# Nanobody changes at an interface with an archaeal integrase

The target is an archaeal integrase, possibly a single domain of it: MIREFPEPLRSEVKRFLLERADRVRSEEARRNYLKVAKSLARLAGIRSLTELNRETYFRWKRVLVSEDISDFTLKAYTQYVKALIR

The starting nanobody, numbered sequentially rather than by an antibody scheme, is: QVQLQESGGGLVQAGGSLRLSCAASGSTSLIIVMGWYRQAPGKQRELVAAISRRGRTLYANSVKGRFTISRDNAANTVYLQMNSLKPEDTAVYYCNVILKPSENHVEEYWGQGTQVTVSS

Here is the predicted structure of the unmutated complex.
Amino acid sequence: MIREFPEPLRSEVKRFLLERADRVRSEEARRNYLKVAKSLARLAGIRSLTELNRETYFRWKRVLVSEDISDFTLKAYTQYVKALIR
Amino acid sequence: QVQLQESGGGLVQAGGSLRLSCAASGSTSLIIVMGWYRQAPGKQRELVAAISRRGRTLYANSVKGRFTISRDNAANTVYLQMNSLKPEDTAVYYCNVILKPSENHVEEYWGQGTQVTVSS
């Protein structure tokens, strides 16, 4: 399995989490944001949150649908990505 | 390294049905998602439906309940059954496939498109 957390995406997500440290308090939630952000690179080929748009979101979602994951996990990943867009 | 052959487009009256097909050839073992996009004149290309190798589906809200995507894995062919067609469904429909991502590289292939025209 090939996984990479490219820059500037890695730094952007870490900054997102630092700016929201008072609202994203649990280590589990922070790990989930990082996990989901890595999937944007792995499944959609993005390297920065600025590349996240309608086209790349649906590229990511189509590939995510192909993964061997539960419907619950699929929904959770989608919610985390939507939070990153904001 | 993947070639897509589309068929099934045409002219149909509102309320009618069409069935689109798209056969993939070449390096098909790497295909993980097959699907359909459409583009109407002056509009952005939009996802219509997608289906994974396991049969999990994704539909645009505008087509849910009217369109059904299916695939034949042995034939590497994806189908779009379009029922209750409306003039708003008029567009060029494109077959699309995604190959298994490699080193954060996502590879997609597109068909040439097939015109669907729905008259009132």
């Amino acid at each position: 399995m090939i996984r990479e957390f490219p820059e500037p995406l890695r730094s952007e997500v870490k900054r997102f989490l630092l700016e929201r440290a008072d609202r994203v308090r649990s280590e589990e939630a922070r790990r989930n944001y990082l996990k989901v952000a890595k999937s944007l690179a792995r499944l959609a080929g993005i390297r920065s949150l600025t590349e996240l748009n309608r086209e790349t979101y649906f590229r990511w979602k189509r590939v995510l649908v192909s993964e061997d994951i539960s419907d619950f996990t699929l929904k959770a990943y989608t919610q985390y990505v939507k939070a990153l867009i904001r | 390294q993947v070639q897509l052959q589309e068929s099934g487009g045409g002219l149909v009256q509102a309320g009618g049905s069409l069935r689109l097909s798209c056969a993939a050839s070449g390096s098909t073992s790497l295909i993980i998602v097959m699907g359909w996009y459409r583009q109407a004149p002056g509009k952005q290309r939009e996802l219509v439906a997608a289906i994974s190798r396991r049969g999990r589906t994704l539909y645009a809200n505008s087509v849910k309940g009217r369109f059904t995507i299916s695939r034949d894995n042995a034939a590497n062919t994806v189908y779009l059954q379009m029922n209750s067609l409306k003039p708003e469904d008029t567009a060029v429909y494109y077959c699309n496939v995604i190959l298994k991502p490699s080193e954060n590289h996502v590879e997609e292939y597109w068909g040439q498109g097939t015109q669907v025209t729905v008259s009132s």

All structures and binding effects described here are computed predictions, not measurements.

## CDR2 against the target helix

Step 1 makes two changes in the binder's CDR2, S to Y at position 52 and L to G at position 58. In the starting design, the first parent, S52 rests against target S66 and L58 against target K61. The pair is predicted to bind far worse, and the complex cannot be modelled reliably. Tyrosine may crowd the helix while glycine gives up a contact, but their effects cannot be separated.

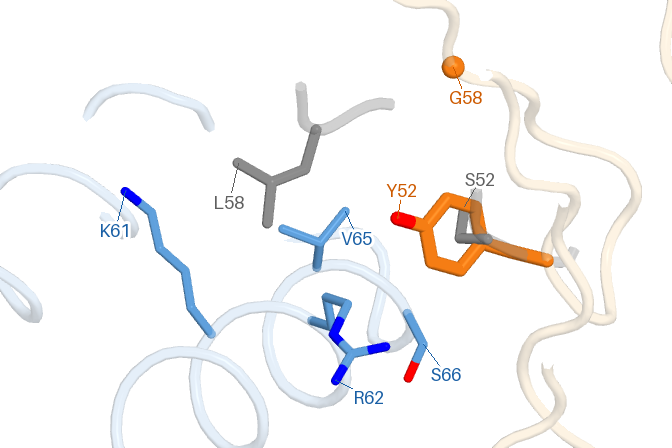
S to Y at position 52 and L to G at position 58 near target K61, R62, V65 and S66, with old side chains in gray, new ones in orange and target residues in blue. Here and below, any dashes link polar atoms that lie close in one sampled model; the text follows the consensus of the predictions, so the two can differ.

Step 2 combines S to R at position 52 with I to L at position 98, where the CDR3 isoleucine lies against target R62 and V63. This variant is expected to be a much weaker binder. Its placement is uncertain; arginine may be too long for the space beside target S66, or leucine may fit less well than isoleucine.

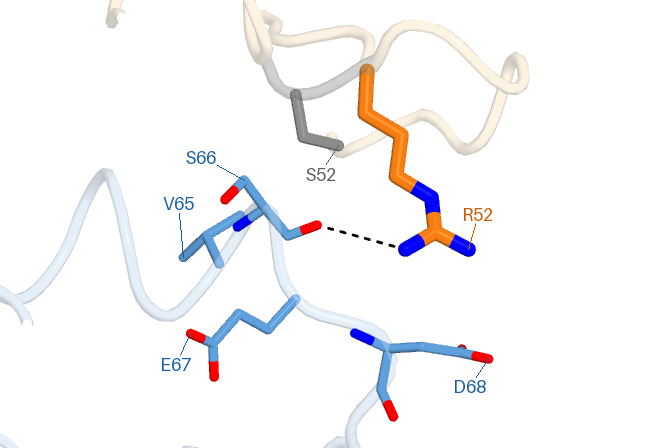
S to R at position 52, with target V65, S66, E67 and D68.

In step 3, A to P at position 50 accompanies L to K at position 58. The old residues touch target R62 and K61, respectively. Together the changes are expected to hurt greatly, and no dependable complex emerges. Proline could distort the binder's strand, and lysine would bring positive charge toward an already basic patch.

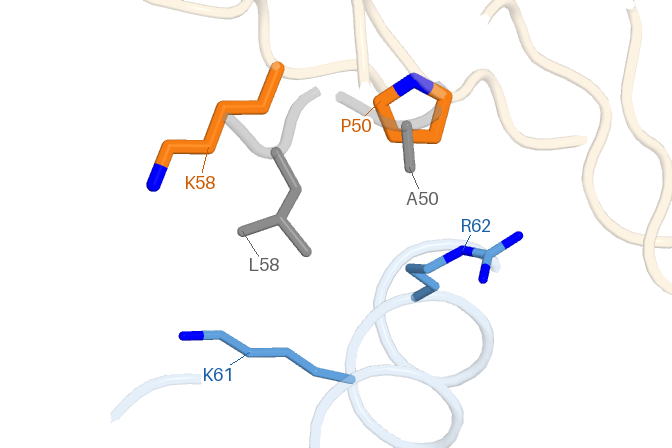
L to K at position 58 and A to P at position 50, with target K61 and R62.

Step 4 pairs S to N at position 52, beside target S66, with E to R at position 103, a CDR3 site with no consistent target contact. Predicted binding is again far weaker, with no trustworthy structure. Each replacement of S52 so far is appreciably larger than serine, which suggests limited room, although each comes with a second change.

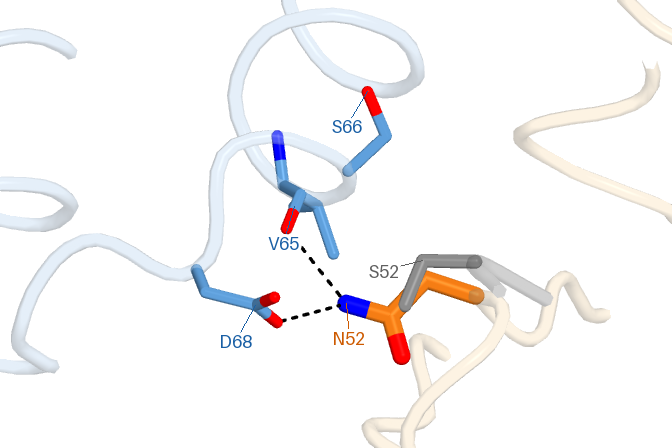
S to N at position 52, with target V65, S66 and D68.

## CDR3 and the flank of the site

Step 5 changes N to T at position 104 and V to Y at position 106. In the parent, N104 touches target A41, and V106 touches target A44 and R59. The variant is predicted to bind about as well as the parent, which is retained. T104 now meets target I2 and R3, and Y106 lies against target L43 and V63. Binder L58 also reaches target R62, but binder K100 comes close to the like-charged target R42, which may offset any gain in packing.

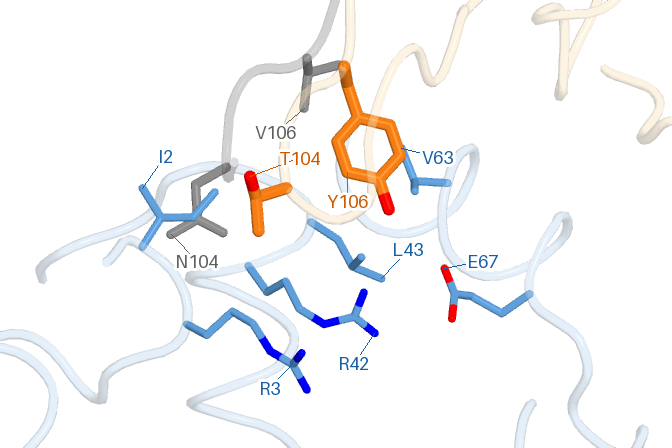
V to Y at position 106 and N to T at position 104, with target I2, R3, R42, L43, V63 and E67 and the old binder superimposed on the new pose.

Step 6 introduces L to W at position 58 and N to W at position 104, replacing the residues that contact target K61 and A41. The combination is predicted to weaken binding. The modelled arrangement is too uncertain to assign contacts, though either large ring could be hard to accommodate.

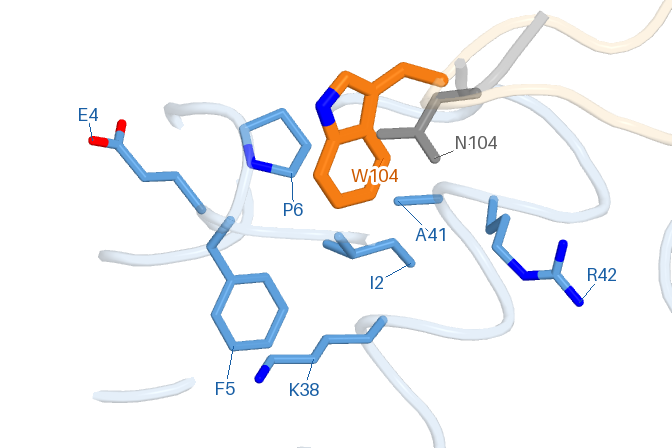
N to W at position 104, with target I2, E4, K38, A41 and R42.

## CDR2 at the end of the helix

Step 7 is a single change, S to T at position 52, beside target S66. It is expected to help, and this design becomes the parent. T52 touches both V65 and S66 of the target, and binder L58 gains contact with target R62. Threonine keeps the hydroxyl and adds only a methyl group, apparently enough to reach the valine without crowding the helix.

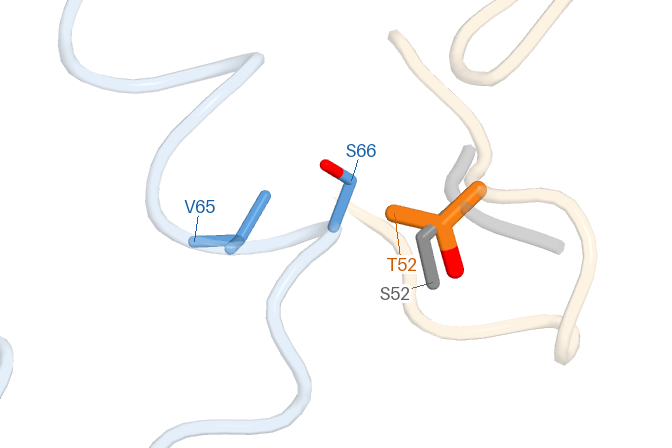
S to T at position 52, with target V65 and S66.

Step 8 combines R to L at position 56 with H to T at position 105. R56 forms a salt bridge with target D71 and a hydrogen bond to the backbone of target I69, whereas H105 has no regular partner. The result is expected to be a far weaker binder and cannot be positioned with confidence. Leucine can make neither of the arginine's polar interactions, so it is the likelier cause.

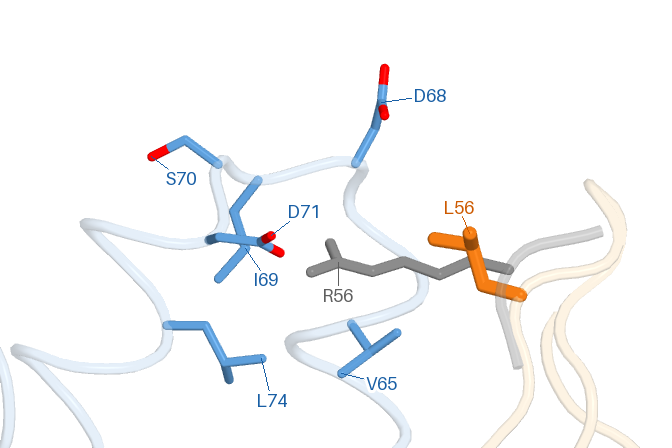
R to L at position 56, with target V65, D68, I69 and D71.

Step 9 changes R to F at position 54 and E to D at position 108. Both old residues form salt bridges, R54 with target D68 and E108 with target R59 and R62. A large loss of binding is predicted, and the model offers no reliable contacts. Phenylalanine removes a complementary charge, while aspartate keeps its charge but has less reach.

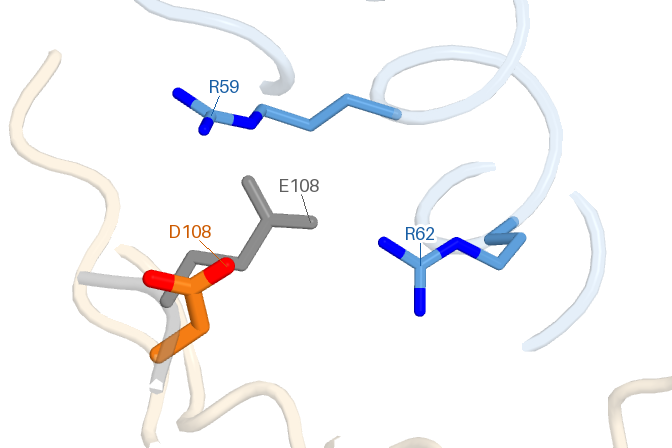
E to D at position 108, with target R59 and R62.

## CDR3 around target R59 and V63

In step 10, I to Y at position 98 is paired with E to Y at position 103. In this parent, I98 sits against target R62 and V63, and E103 touches target M1. The changes are expected to hurt severely. The complex is poorly defined, but a plausible reason is that tyrosine overfills the space that isoleucine occupies against the helix.

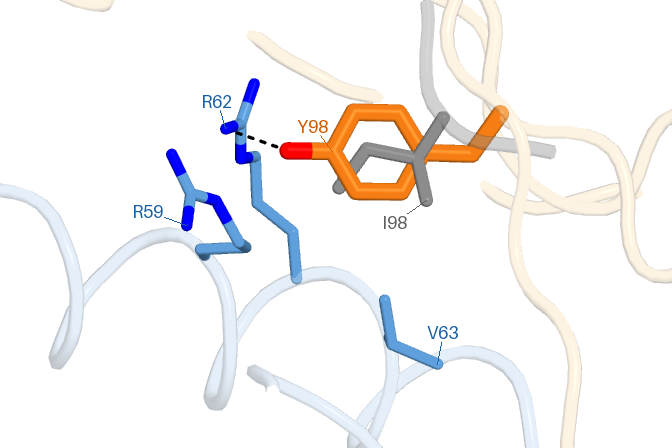
I to Y at position 98, with target R59, R62 and V63.

Step 11 isolates E to D at position 108, shortening the side chain that bridges target R59 and R62. This alone is predicted to weaken binding greatly. D108 still pairs with R59 but no longer with R62, and a new contact between binder E103 and target I2 does not compensate. The length of the acid seems to matter, and this change could account for much of the loss in step 9.

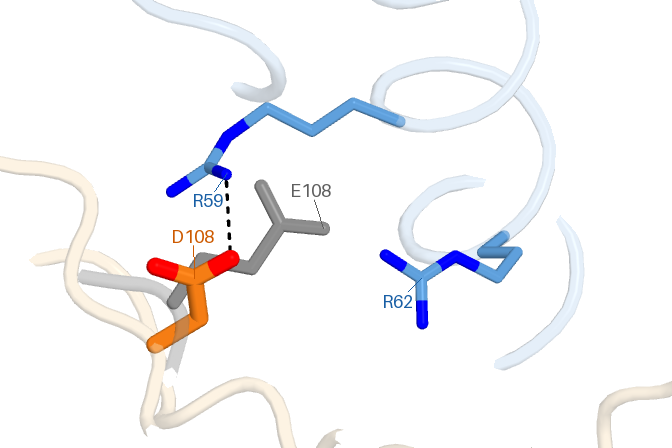
E to D at position 108 as a single change, with target R59 and R62.

Step 12 changes P to L at position 101 and V to Y at position 106. P101 touches target V63, and V106 touches target A44 and R59. The variant is predicted to bind better and replaces the parent. Y106 lies against target L43 and V63 and forms hydrogen bonds with target E67 and, through backbone, target R59. L101 has no lasting contact and binder N104 leaves target A41, while binder E103 gains a salt bridge with target R42.

Tyrosine plausibly suits this mixed hydrophobic and polar patch. However, it brings no net predicted gain in step 5, so the benefit may depend on L101 reshaping the loop or on the T52 background.

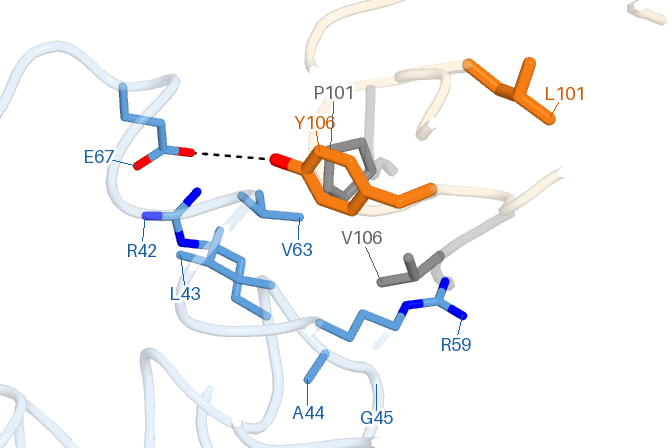
V to Y at position 106 and P to L at position 101, with target R42, L43, A44, R59, V63 and E67.

## The acidic edge and target R62

Step 13 makes one change, R to N at position 56. The arginine lies along target V65 and interacts with target D71 and the backbone of target I69. The change is expected to hurt. N56 only grazes V65 and loses the polar interactions. Together with the leucine of step 8, this suggests that the position needs arginine's reach and charge, and that polarity alone is insufficient.

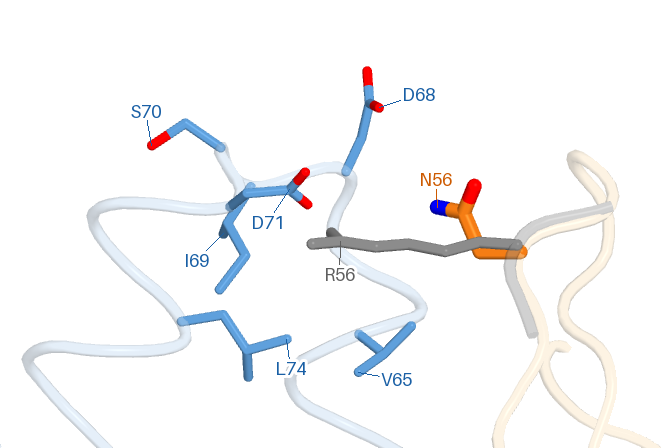
R to N at position 56, with target V65, D68, I69 and D71.

Step 14 combines R to S at position 54, the partner of target D68, with I to L at position 98, against target R62 and V63. The design is predicted to bind much worse. S54 makes no persistent contact, whereas L98 keeps the same neighbors, and binder Y37 and A50 lose their packing against target R62. The missing salt bridge is a likely cause, but leucine may also shift the fit, and it appears in the heavy predicted loss of step 2 as well.

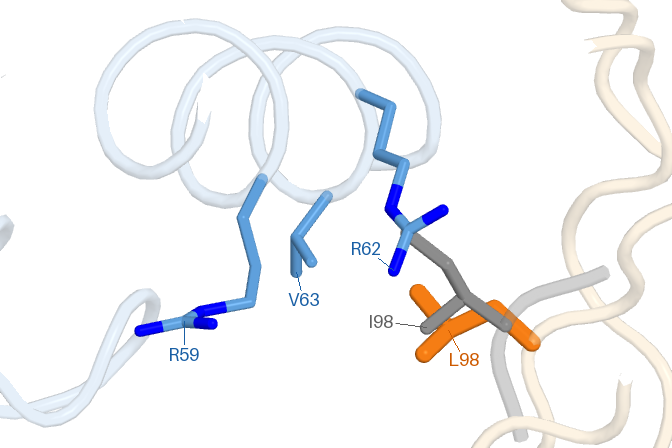
I to L at position 98, with target R59, R62 and V63.

Step 15 changes V to S at position 33, in CDR1, and L to G at position 58. V33 touches target R62, and L58 now spans target K61, R62 and V65. Predicted binding is essentially unchanged, so the parent stays. S33 forms a hydrogen bond with R62, which may balance the contacts that G58 gives up. Binder Y37 loses its packing on R62, and binder E108 loses its salt bridge there while settling against target R59.

Glycine at position 58 can thus be tolerated, which points toward the tyrosine as the problem in step 1. The loss of the bridge between binder E108 and target R62 is also tolerated here, so it may not fully explain step 11.

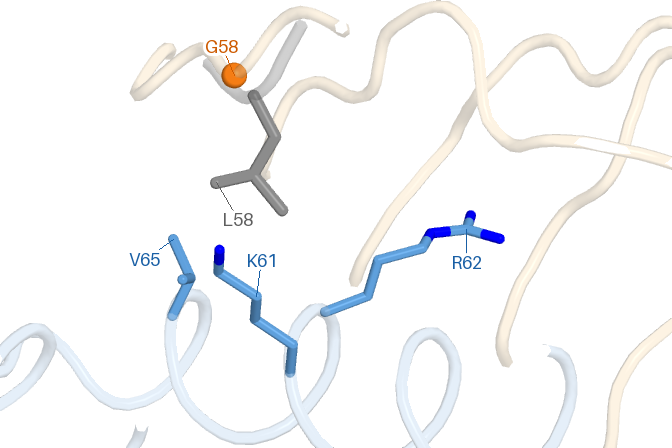
L to G at position 58, with target K61, R62 and V65.

Step 16 pairs V to N at position 33 with E to W at position 103. V33 rests against target R62, and E103 forms a salt bridge with target R42. The pair is predicted to strengthen binding and is carried forward. N33 keeps the contact with R62 and adds hydrogen bonds to its side chain, its backbone and target S66. W103 lies against R42 and makes a backbone hydrogen bond with it.

Elsewhere, binder I32 and N96 gain backbone hydrogen bonds with target S66 and R62, respectively, and binder K100 pairs with target E67, although binder Y37 packs less against R62. An amide can both donate and accept hydrogen bonds, and an aromatic ring pairs well with arginine, so either change may contribute.

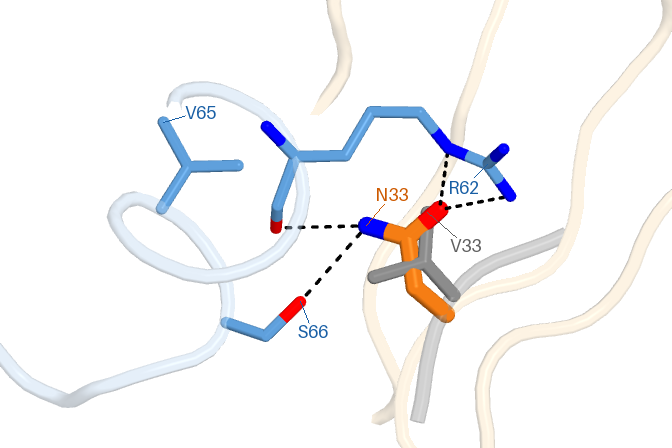
V to N at position 33, with target R62, V65 and S66.

## The interface as a whole

The best design comes from step 16 and carries N33, T52, L101, W103 and Y106. It is expected to be a far stronger binder than the starting nanobody, and its interface is modelled with confidence.

Its sequence is: QVQLQESGGGLVQAGGSLRLSCAASGSTSLIINMGWYRQAPGKQRELVAAITRRGRTLYANSVKGRFTISRDNAANTVYLQMNSLKPEDTAVYYCNVILKLSWNHYEEYWGQGTQVTVSS

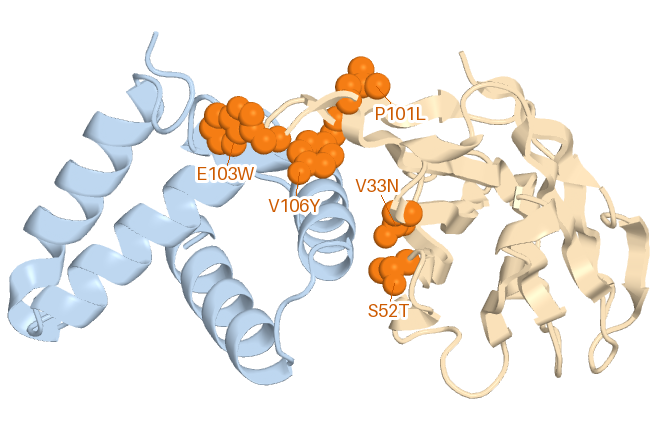
The whole final complex, with the target in pale blue, the binder in pale orange and the side chains that differ from the start as orange spheres.

The predictions favor a binder that encloses target R62, with hydrogen bonds from N33, Y37 and N96 and close packing from L47, A50, L58 and I98. Against target V65 and S66, they favor a small threonine at position 52. In CDR3, they favor tyrosine at position 106 against target L43, V63 and E67, and tryptophan at position 103 against target R42, though each gain comes with a companion change.

Complementary charges surround this center. Binder R56 pairs with target D71, R54 with D68, K100 with E67, and framework R45 with E55, while binder E108 meets target R59. The clearest changes to avoid are shortening E108 and giving up the long, charged side chain of R56. Paired changes give less certain grounds for avoiding replacement of R54 or I98, larger residues than threonine at position 52, proline at position 50, and lysine or tryptophan at position 58.